# Fitting a helical minibinder to a β-sheet

How can a helix grip a sheet on which greasy, polar and charged side chains lie side by side? Covering hydrocarbon pays, but burying a polar group without a partner costs. This site on bacterial S-adenosylmethionine decarboxylase proenzyme poses that problem to an 80-residue minibinder.

Target: MGKALGRHILLELSGCPYALLNDVEYVRKSLLEAAERAQVTIISDSFNMFNPHGVSGMVIIAESHISIHTWPEYGYAAIDVFTCGDSALPERAVEYLVEAFQPEEYTTYVVKRGILREEIPQAACEIDTRRVSCAG

Starting binder: GSNSFDFFSSKIEPPRAEDFGEHLAMSIVAWGILMGQSKEEVKAEIEEYVEAFKDHFPDPEAQKVFEEKMNEVLEEAFNN

Predicted complex (target, then binder):
């Protein structure tokens, strides 16, 4: 029972080109491709463009979801890739999204969900943080 | 949120703590609802994330705003 039931990768992208983050169709296409690369089954998606800028959206998958909100005015995007089970490869979604949105820097927080301990309480979430400067 | 705005004006930086908290909490809630979790179960998940992110913000006010937004989203989702 020490294994995590799911993984929740939180991806913060900084220094992204405005045009990529403010393009609802590009954002949608990018998340759908990321889901395919994570080898998950896509169920549905919903994406919205905000006035005057910004995109928010979610891809519902059989095991969980991938979602995004962009702040093109800051070159920033917040993404989460939540998968369950051993067959999902959420790291591949992250790798693709970093390539797709061309950030100057990104941070990942890998949160393991569903860790149950009976005798000594431990955080059910563990965070492994990585900050990467992209050559650019 | 108004405190997060000042941090954007001084340099190109990560999102406001409020925005990060809102996005994260909405994801946790959406997943919890999909899985048929009770409010108490989703609240426990939120609390685990709040604890896991303890001290990951540059200052105590940003941390407080993050935590408040996380709890606000939880309450709105189940007590509309």
């Amino acid at each position: 029972m020490g294994k995590a039931l799911g993984r929740h990768i939180l991806l913060e992208l900084s220094g992204c080109p405005y045009a990529l983050l403010n393009d609802v169709e590009y954002v949608r296409k990018s998340l759908l491709e990321a889901a395919e690369r994570a080898q998950v089954t896509i169920i549905s998606d919903s994406f919205n463009m905000f006035n005057p800028h910004g995109v928010s959206g979610m891809v519902i998958i059989a095991e969980s979801h991938i979602s995004i909100h962009t702040w093109p005015e800051y070159g920033y995007a917040a993404i989460d890739v939540f998968t369950c089970g051993d067959s999902a490869l959420p790291e591949r979604a992250v790798e693709y999204l970093v390539e797709a949105f061309q950030p100057e820097e990104y941070t990942t927080y890998v949160v393991k969900r569903g860790i149950l301990r009976e005798e000594i309480p431990q955080a059910a979430c563990e965070i492994d943080t990585r900050r990467v400067s992209c050559a650019g | 949120g108004s405190n997060s705005f000042d941090f954007f004006s001084s340099k190109i930086e990560p999102p406001r703590a409020e925005d990060f908290g809102e996005h994260l909490a909405m994801s946790i809630v959406a997943w919890g609802i999909l899985m048929g979790q009770s409010k108490e179960e989703v609240k426990a998940e939120i609390e685990e994330y709040v604890e896991a992110f303890k001290d990951h913000f540059p200052d105590p006010e940003a941390q407080k705003v993050f935590e408040e937004k996380m709890n606000e989203v939880l309450e709105e989702a189940f007590n509309n």

All structures and outcomes here are computed, not measured. Each variant is compared with its parent, the best design so far. Mutations are always in the binder, and target residues are identified as such.

## Variant 1: What comes of leucine in place of Phe8, threonine in place of Ile12, arginine in place of Ala52 and methionine in place of Glu45?

Result: It ranks worse, and no reliable pose emerges. Methionine cannot keep Glu45's salt bridge to target Arg113, and arginine may crowd target Ile127, which Ala52 touches. The starting design remains the parent.

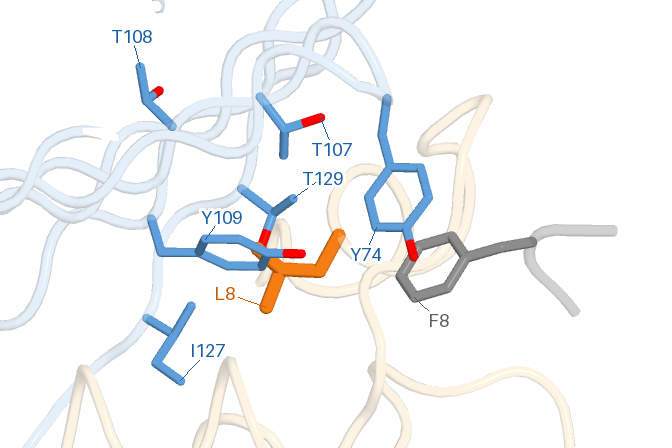
Leucine in place of Phe8, overlaid on the parent's pose near target Tyr109, with old side chains gray, new ones orange and target residues blue. The close-ups each come from a single predicted structure, whose polar contacts are dashed; the text follows the consensus of the predictions, so the two can differ.

## Variant 2: What about lysine in place of Leu24, tyrosine in place of Glu45, glycine in place of Ala52 and histidine in place of Phe53?

Result: Predicted binding is reduced, and the placement is uncertain. Leu24 and Phe53 both cover target Leu10, a greasy surface that probably suits polar replacements poorly.

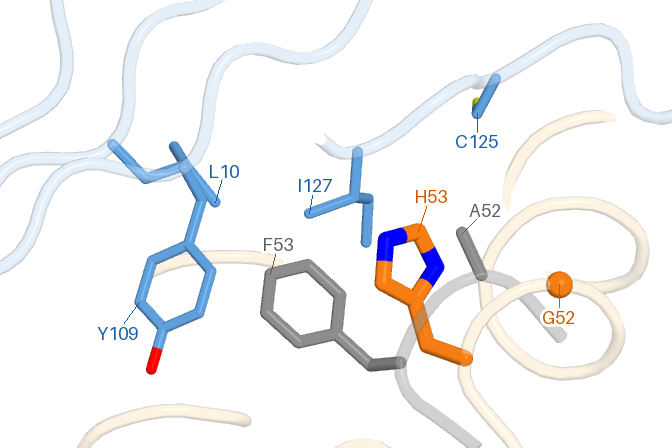
Histidine in place of Phe53 and glycine in place of Ala52, overlaid on the parent's pose near target Leu10 and Ile127.

## Variant 3: Do tryptophan in place of Phe5, proline in place of Leu24, asparagine in place of Glu45 and leucine in place of Phe53 help?

Result: The variant underperforms in silico and finds no convincing pose. Proline, lacking a backbone NH, may distort helix 2, while asparagine forfeits the salt bridge.

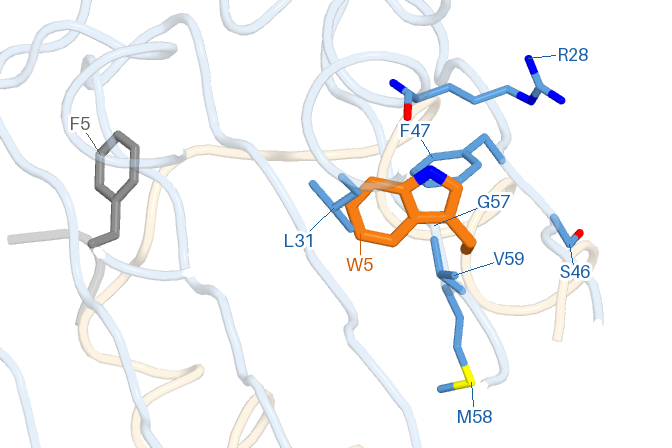
Tryptophan in place of Phe5, overlaid on the parent's pose near target Phe47 and Met58.

## Variant 4: How do lysine in place of Ser27 and leucine in place of Glu45 fare?

Result: The pair is inferior by the score, with no dependable pose. Ser27 hydrogen-bonds to target Asp80; lysine offers a complementary charge but may be too long. Glu45 has changed in every variant yet, never alone, so its importance remains an inference.

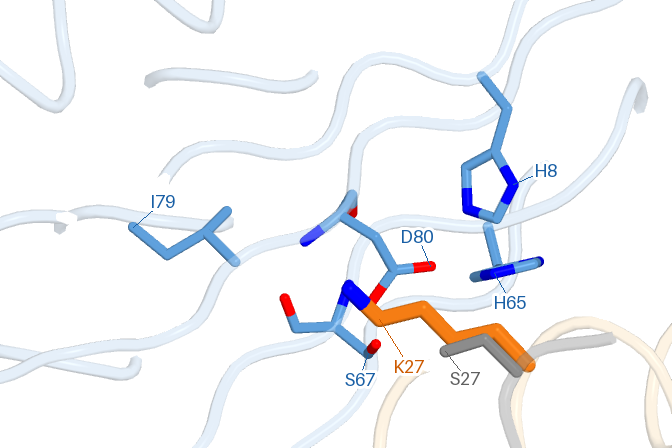
Lysine in place of Ser27, overlaid on the parent's pose near target Ser67 and Asp80.

## Variant 5: What follows from methionine in place of Arg16 and leucine in place of Asp19?

Result: Predicted binding is greatly improved, and this becomes the parent. On helix 2, Asp19 touches and hydrogen-bonds to target Trp71; leucine gives up that bond but lies against target Trp71, Tyr74 and Tyr76. Methionine reaches Tyr76 too, where arginine had no lasting contact. These aromatic rings plausibly prefer hydrocarbon to a carboxylate. Elsewhere, binder His23 gains a hydrogen bond to target His69.

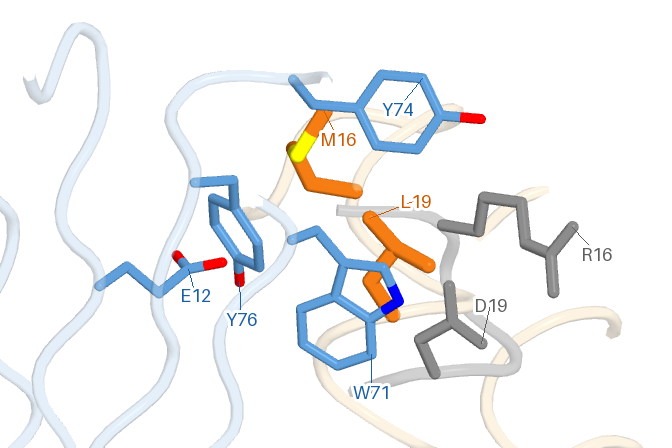
Leucine in place of Asp19 and methionine in place of Arg16, beside target Trp71, Tyr74 and Tyr76.

## Variant 6: What do arginine in place of Phe8 and glutamine in place of Ala52 do?

Result: The design ranks worse. Neither residue at position 8 holds a contact. On helix 3, Ala52 nestles against target Cys125 and Ile127, whereas glutamine only grazes the surface. The binder shifts, parting its Glu48 from target Arg113 and its Phe53 from target Ile127, which suggests glutamine is too large.

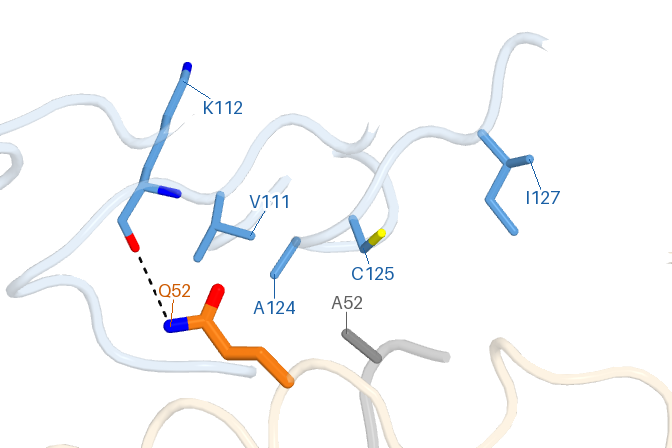
Glutamine in place of Ala52, near target Cys125 and Ile127.

## Variant 7: Where do serine in place of Ile12, lysine in place of Glu13, methionine in place of Phe20 and phenylalanine in place of Tyr49 lead?

Result: Predicted binding is sharply reduced, leaving the pose unresolved. Phenylalanine lacks the hydroxyl with which Tyr49 can hydrogen-bond to target His8 and Arg113. Methionine also replaces a ring resting on target Leu10, Glu12 and Tyr109. Either loss could matter.

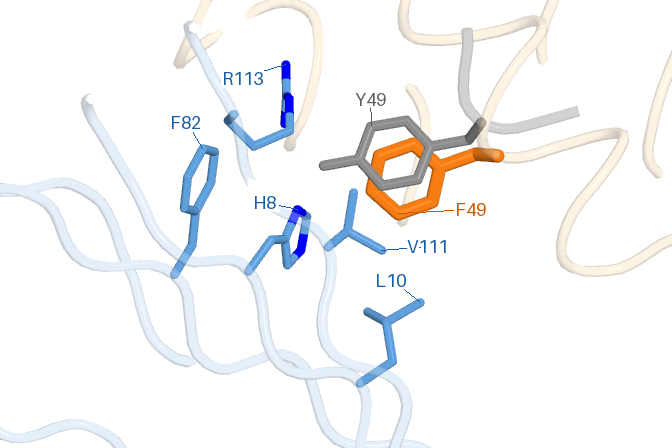
Phenylalanine in place of Tyr49, near target His8 and Arg113.

## Variant 8: What of tyrosine in place of Phe8, glutamate in place of Lys11, methionine in place of Ile12 and asparagine in place of Ser27?

Result: This is far inferior by the score, and cannot be placed with confidence. Of the four, only Ser27 has steady contacts, hydrogen-bonding to target His65, Ser67 and Asp80. A bulkier amide may not fit that network.

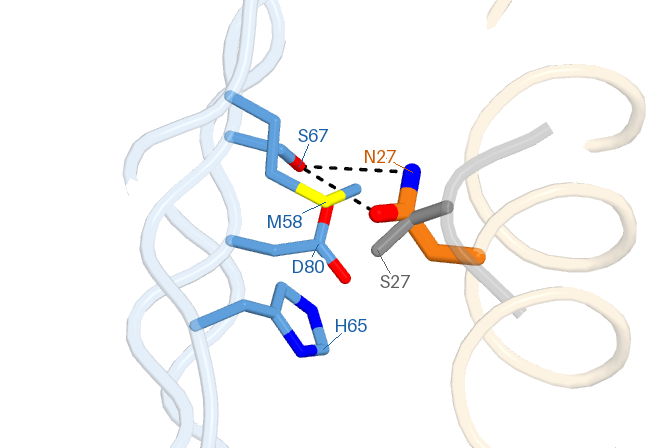
Asparagine in place of Ser27, near target His65, Ser67 and Asp80.

## Variant 9: How does the binder take alanine in place of Ile12 and serine in place of Leu24?

Result: It ranks much worse, without a trustworthy pose. Serine is probably too small and polar to cover target Leu10 as Leu24 does. Ile12 has no regular target contact but might support the binder's fold.

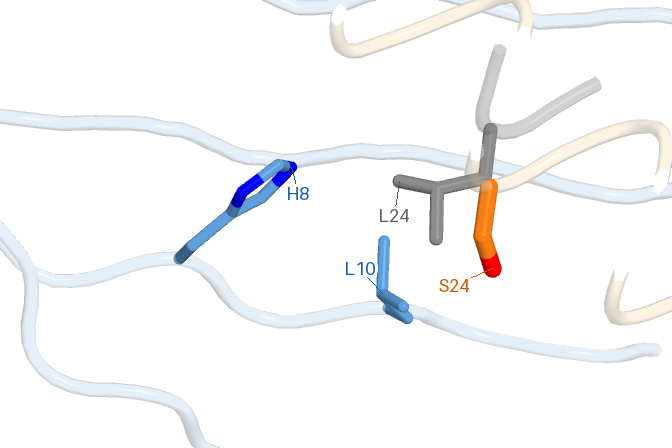
Serine in place of Leu24, near target His8 and Leu10.

## Variant 10: What happens with leucine in place of both Ser2 and Pro15, isoleucine in place of Leu34 and lysine in place of Glu76?

Result: The variant outperforms its parent in silico and succeeds it. Leu15 meets target Tyr74, where proline had no persistent contact in the parent, extending the hydrophobic cover. Ile34 keeps leucine's contact with target Ile60, and positions 2 and 76 stay off the interface. Binder His23 gains a hydrogen bond to the backbone of target Ala78. Leu15 is a plausible, untested source of the gain.

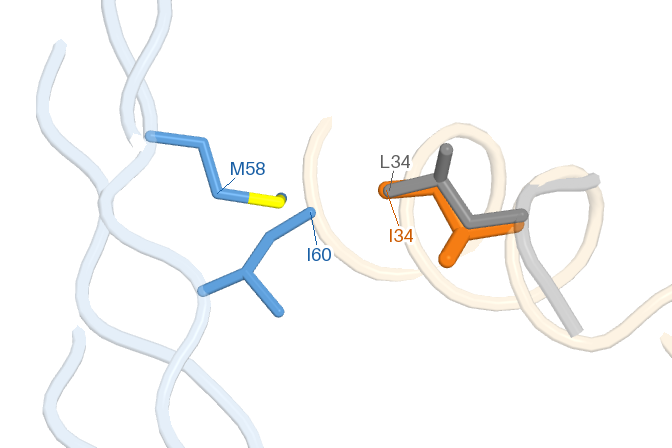
Isoleucine in place of Leu34, beside target Met58 and Ile60.

## Variant 11: What is the effect of threonine in place of both Ser27 and Tyr49?

Result: Predicted binding falls steeply, and no credible pose is found. Both hydroxyls survive, but an added methyl may crowd position 27, and threonine probably cannot match tyrosine's reach to target His8, Val111 and Arg113.

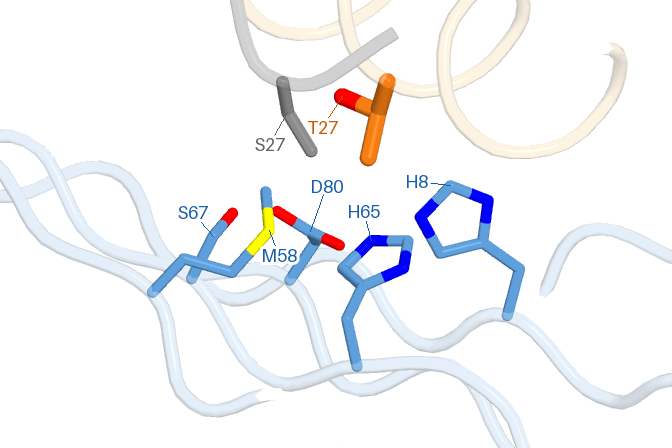
Threonine in place of Ser27, near target His65, Ser67 and Asp80.

## Variant 12: How about isoleucine in place of Leu15, asparagine in place of Met16, methionine in place of Ile34 and glutamine in place of Glu45?

Result: The combination ranks worse. Ile15 loses target Tyr74, Asn16 only brushes target Tyr76, and neutral Gln45 cannot form the salt bridge to target Arg113. Met34 adds target Met58 alongside Ile60, apparently too little compensation.

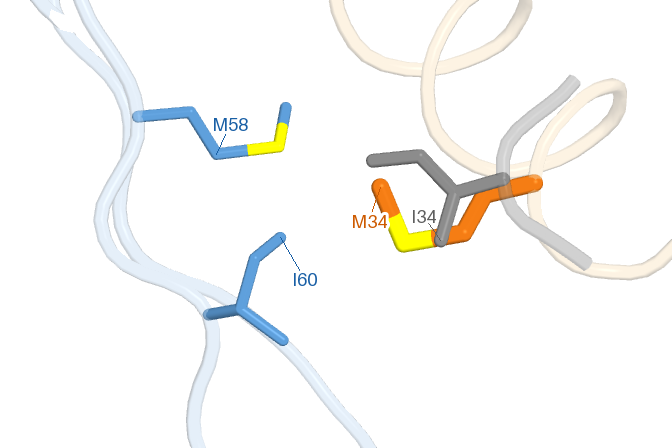
Methionine in place of Ile34, beside target Met58 and Ile60.

## Variant 13: What do tyrosine in place of Leu19 and phenylalanine in place of His56 bring?

Result: They underperform in silico. Tyr19 touches the same three target rings as leucine, so its contacts reveal no fault. In a binder loop, Phe56 still meets target Tyr109 but loses histidine's hydrogen bond to it, a possible cost. Binder His23 also loses its bond to target Ala78.

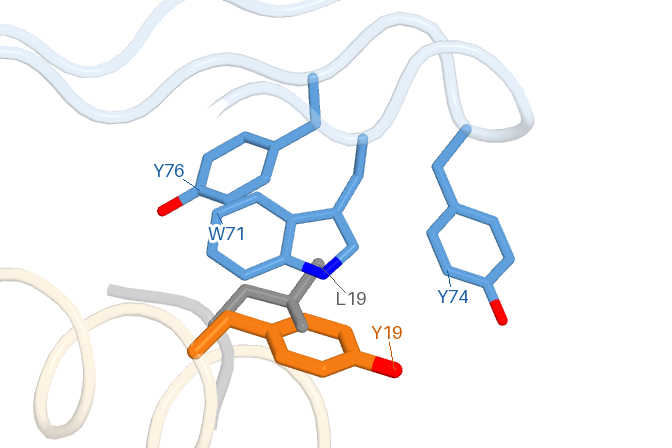
Tyrosine in place of Leu19, among target Trp71, Tyr74 and Tyr76.

## Variant 14: Are threonine in place of Ala52 and isoleucine in place of Phe53 tolerated?

Result: The score finds them inferior. Phe53 spans target Leu10, Tyr109 and Ile127; isoleucine retains only Tyr109. Thr52 trades target Ile127 for Ala123, and binder His56 stops packing against Tyr109. These branched residues seem to fit the patch less well.

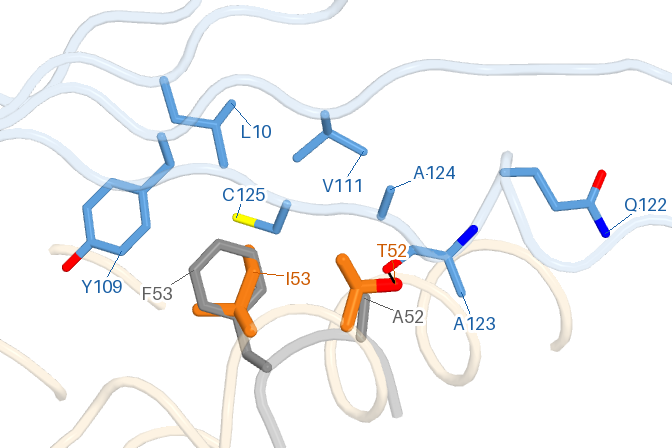
Isoleucine in place of Phe53 and threonine in place of Ala52, near target Leu10, Tyr109 and Cys125.

## Variant 15: What results from phenylalanine in place of Leu15 and proline in place of Phe20?

Result: Predicted binding is greatly reduced. Phe15 fails to hold target Tyr74, while Pro20 abandons target Leu10 and Tyr109 and scarcely reaches Glu12. Binder Met16 also leaves target Tyr76, perhaps because proline disturbs helix 2.

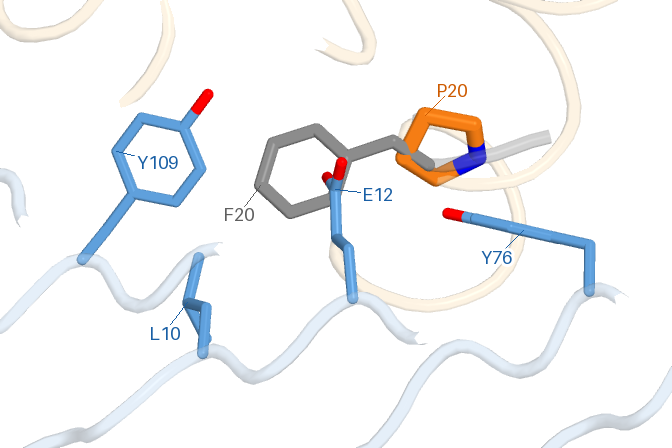
Proline in place of Phe20, near target Leu10, Glu12 and Tyr109.

## Variant 16: How do alanine in place of Phe5 and arginine in place of Met16 compare?

Result: The variant ranks better and is kept. Position 5 has no stable target contact either way. Arginine, like methionine, lies against target Tyr76, though near the like charge of target Arg131, and binder His23 loses its bond to target Ala78. The contacts do not explain the gain. Arginine's return does suggest that Leu19 mattered more in variant 5.

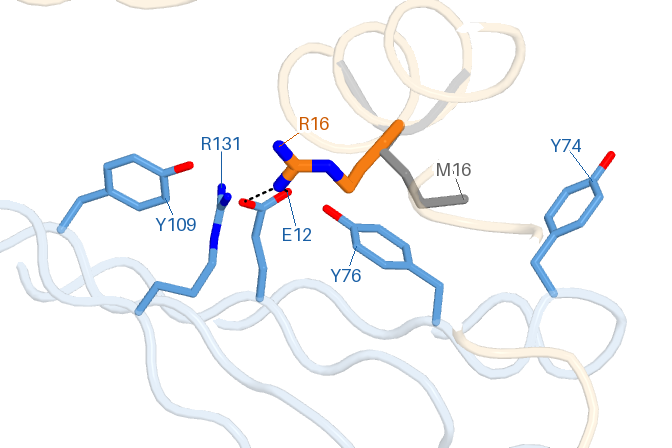
Arginine in place of Met16, near target Tyr76 and Arg131.

## What does this target want?

Variant 16 is the best overall, ranking far above the start with a confidently predicted interface.

Final binder: GLNSADFFSSKIEPLRAELFGEHLAMSIVAWGIIMGQSKEEVKAEIEEYVEAFKDHFPDPEAQKVFEEKMNEVLEKAFNN

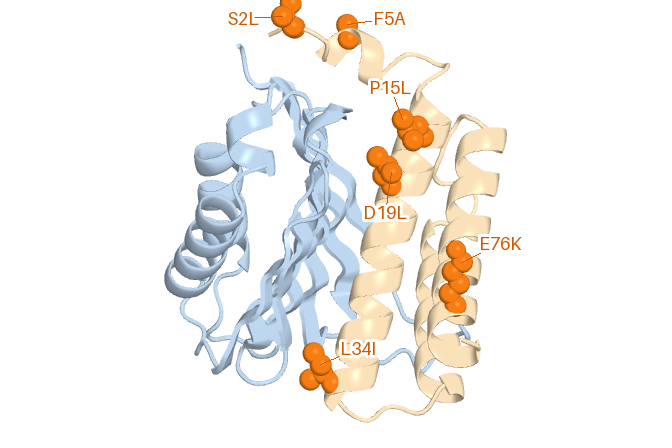
The final complex, with the target pale blue, the binder pale orange and side chains that differ from the start as orange spheres.

The predictions favor leucines at binder positions 15 and 19 and a long side chain at 16, covering target Trp71, Tyr74 and Tyr76. They favor hydrophobic Phe20, Leu24 and Phe53 over target Leu10, little Ala52 against target Ile127, and an aliphatic residue at 34 against target Ile60. Binder Trp31, never varied, rests on target Glu63, Ser64 and His65.

The favored polar contacts are precise: binder His23 to target His69 and Asp80, Ser27 to target His65, Ser67 and Asp80, Tyr49 to target His8 and Arg113, and Glu45 and Glu48 to that same arginine.

Since mutations always come in groups, each warning is an inference: avoid enlarging positions 27 and 52, neutralizing Glu45, replacing Tyr49, putting polar groups over target Leu10, or placing proline in the middle of helix 2.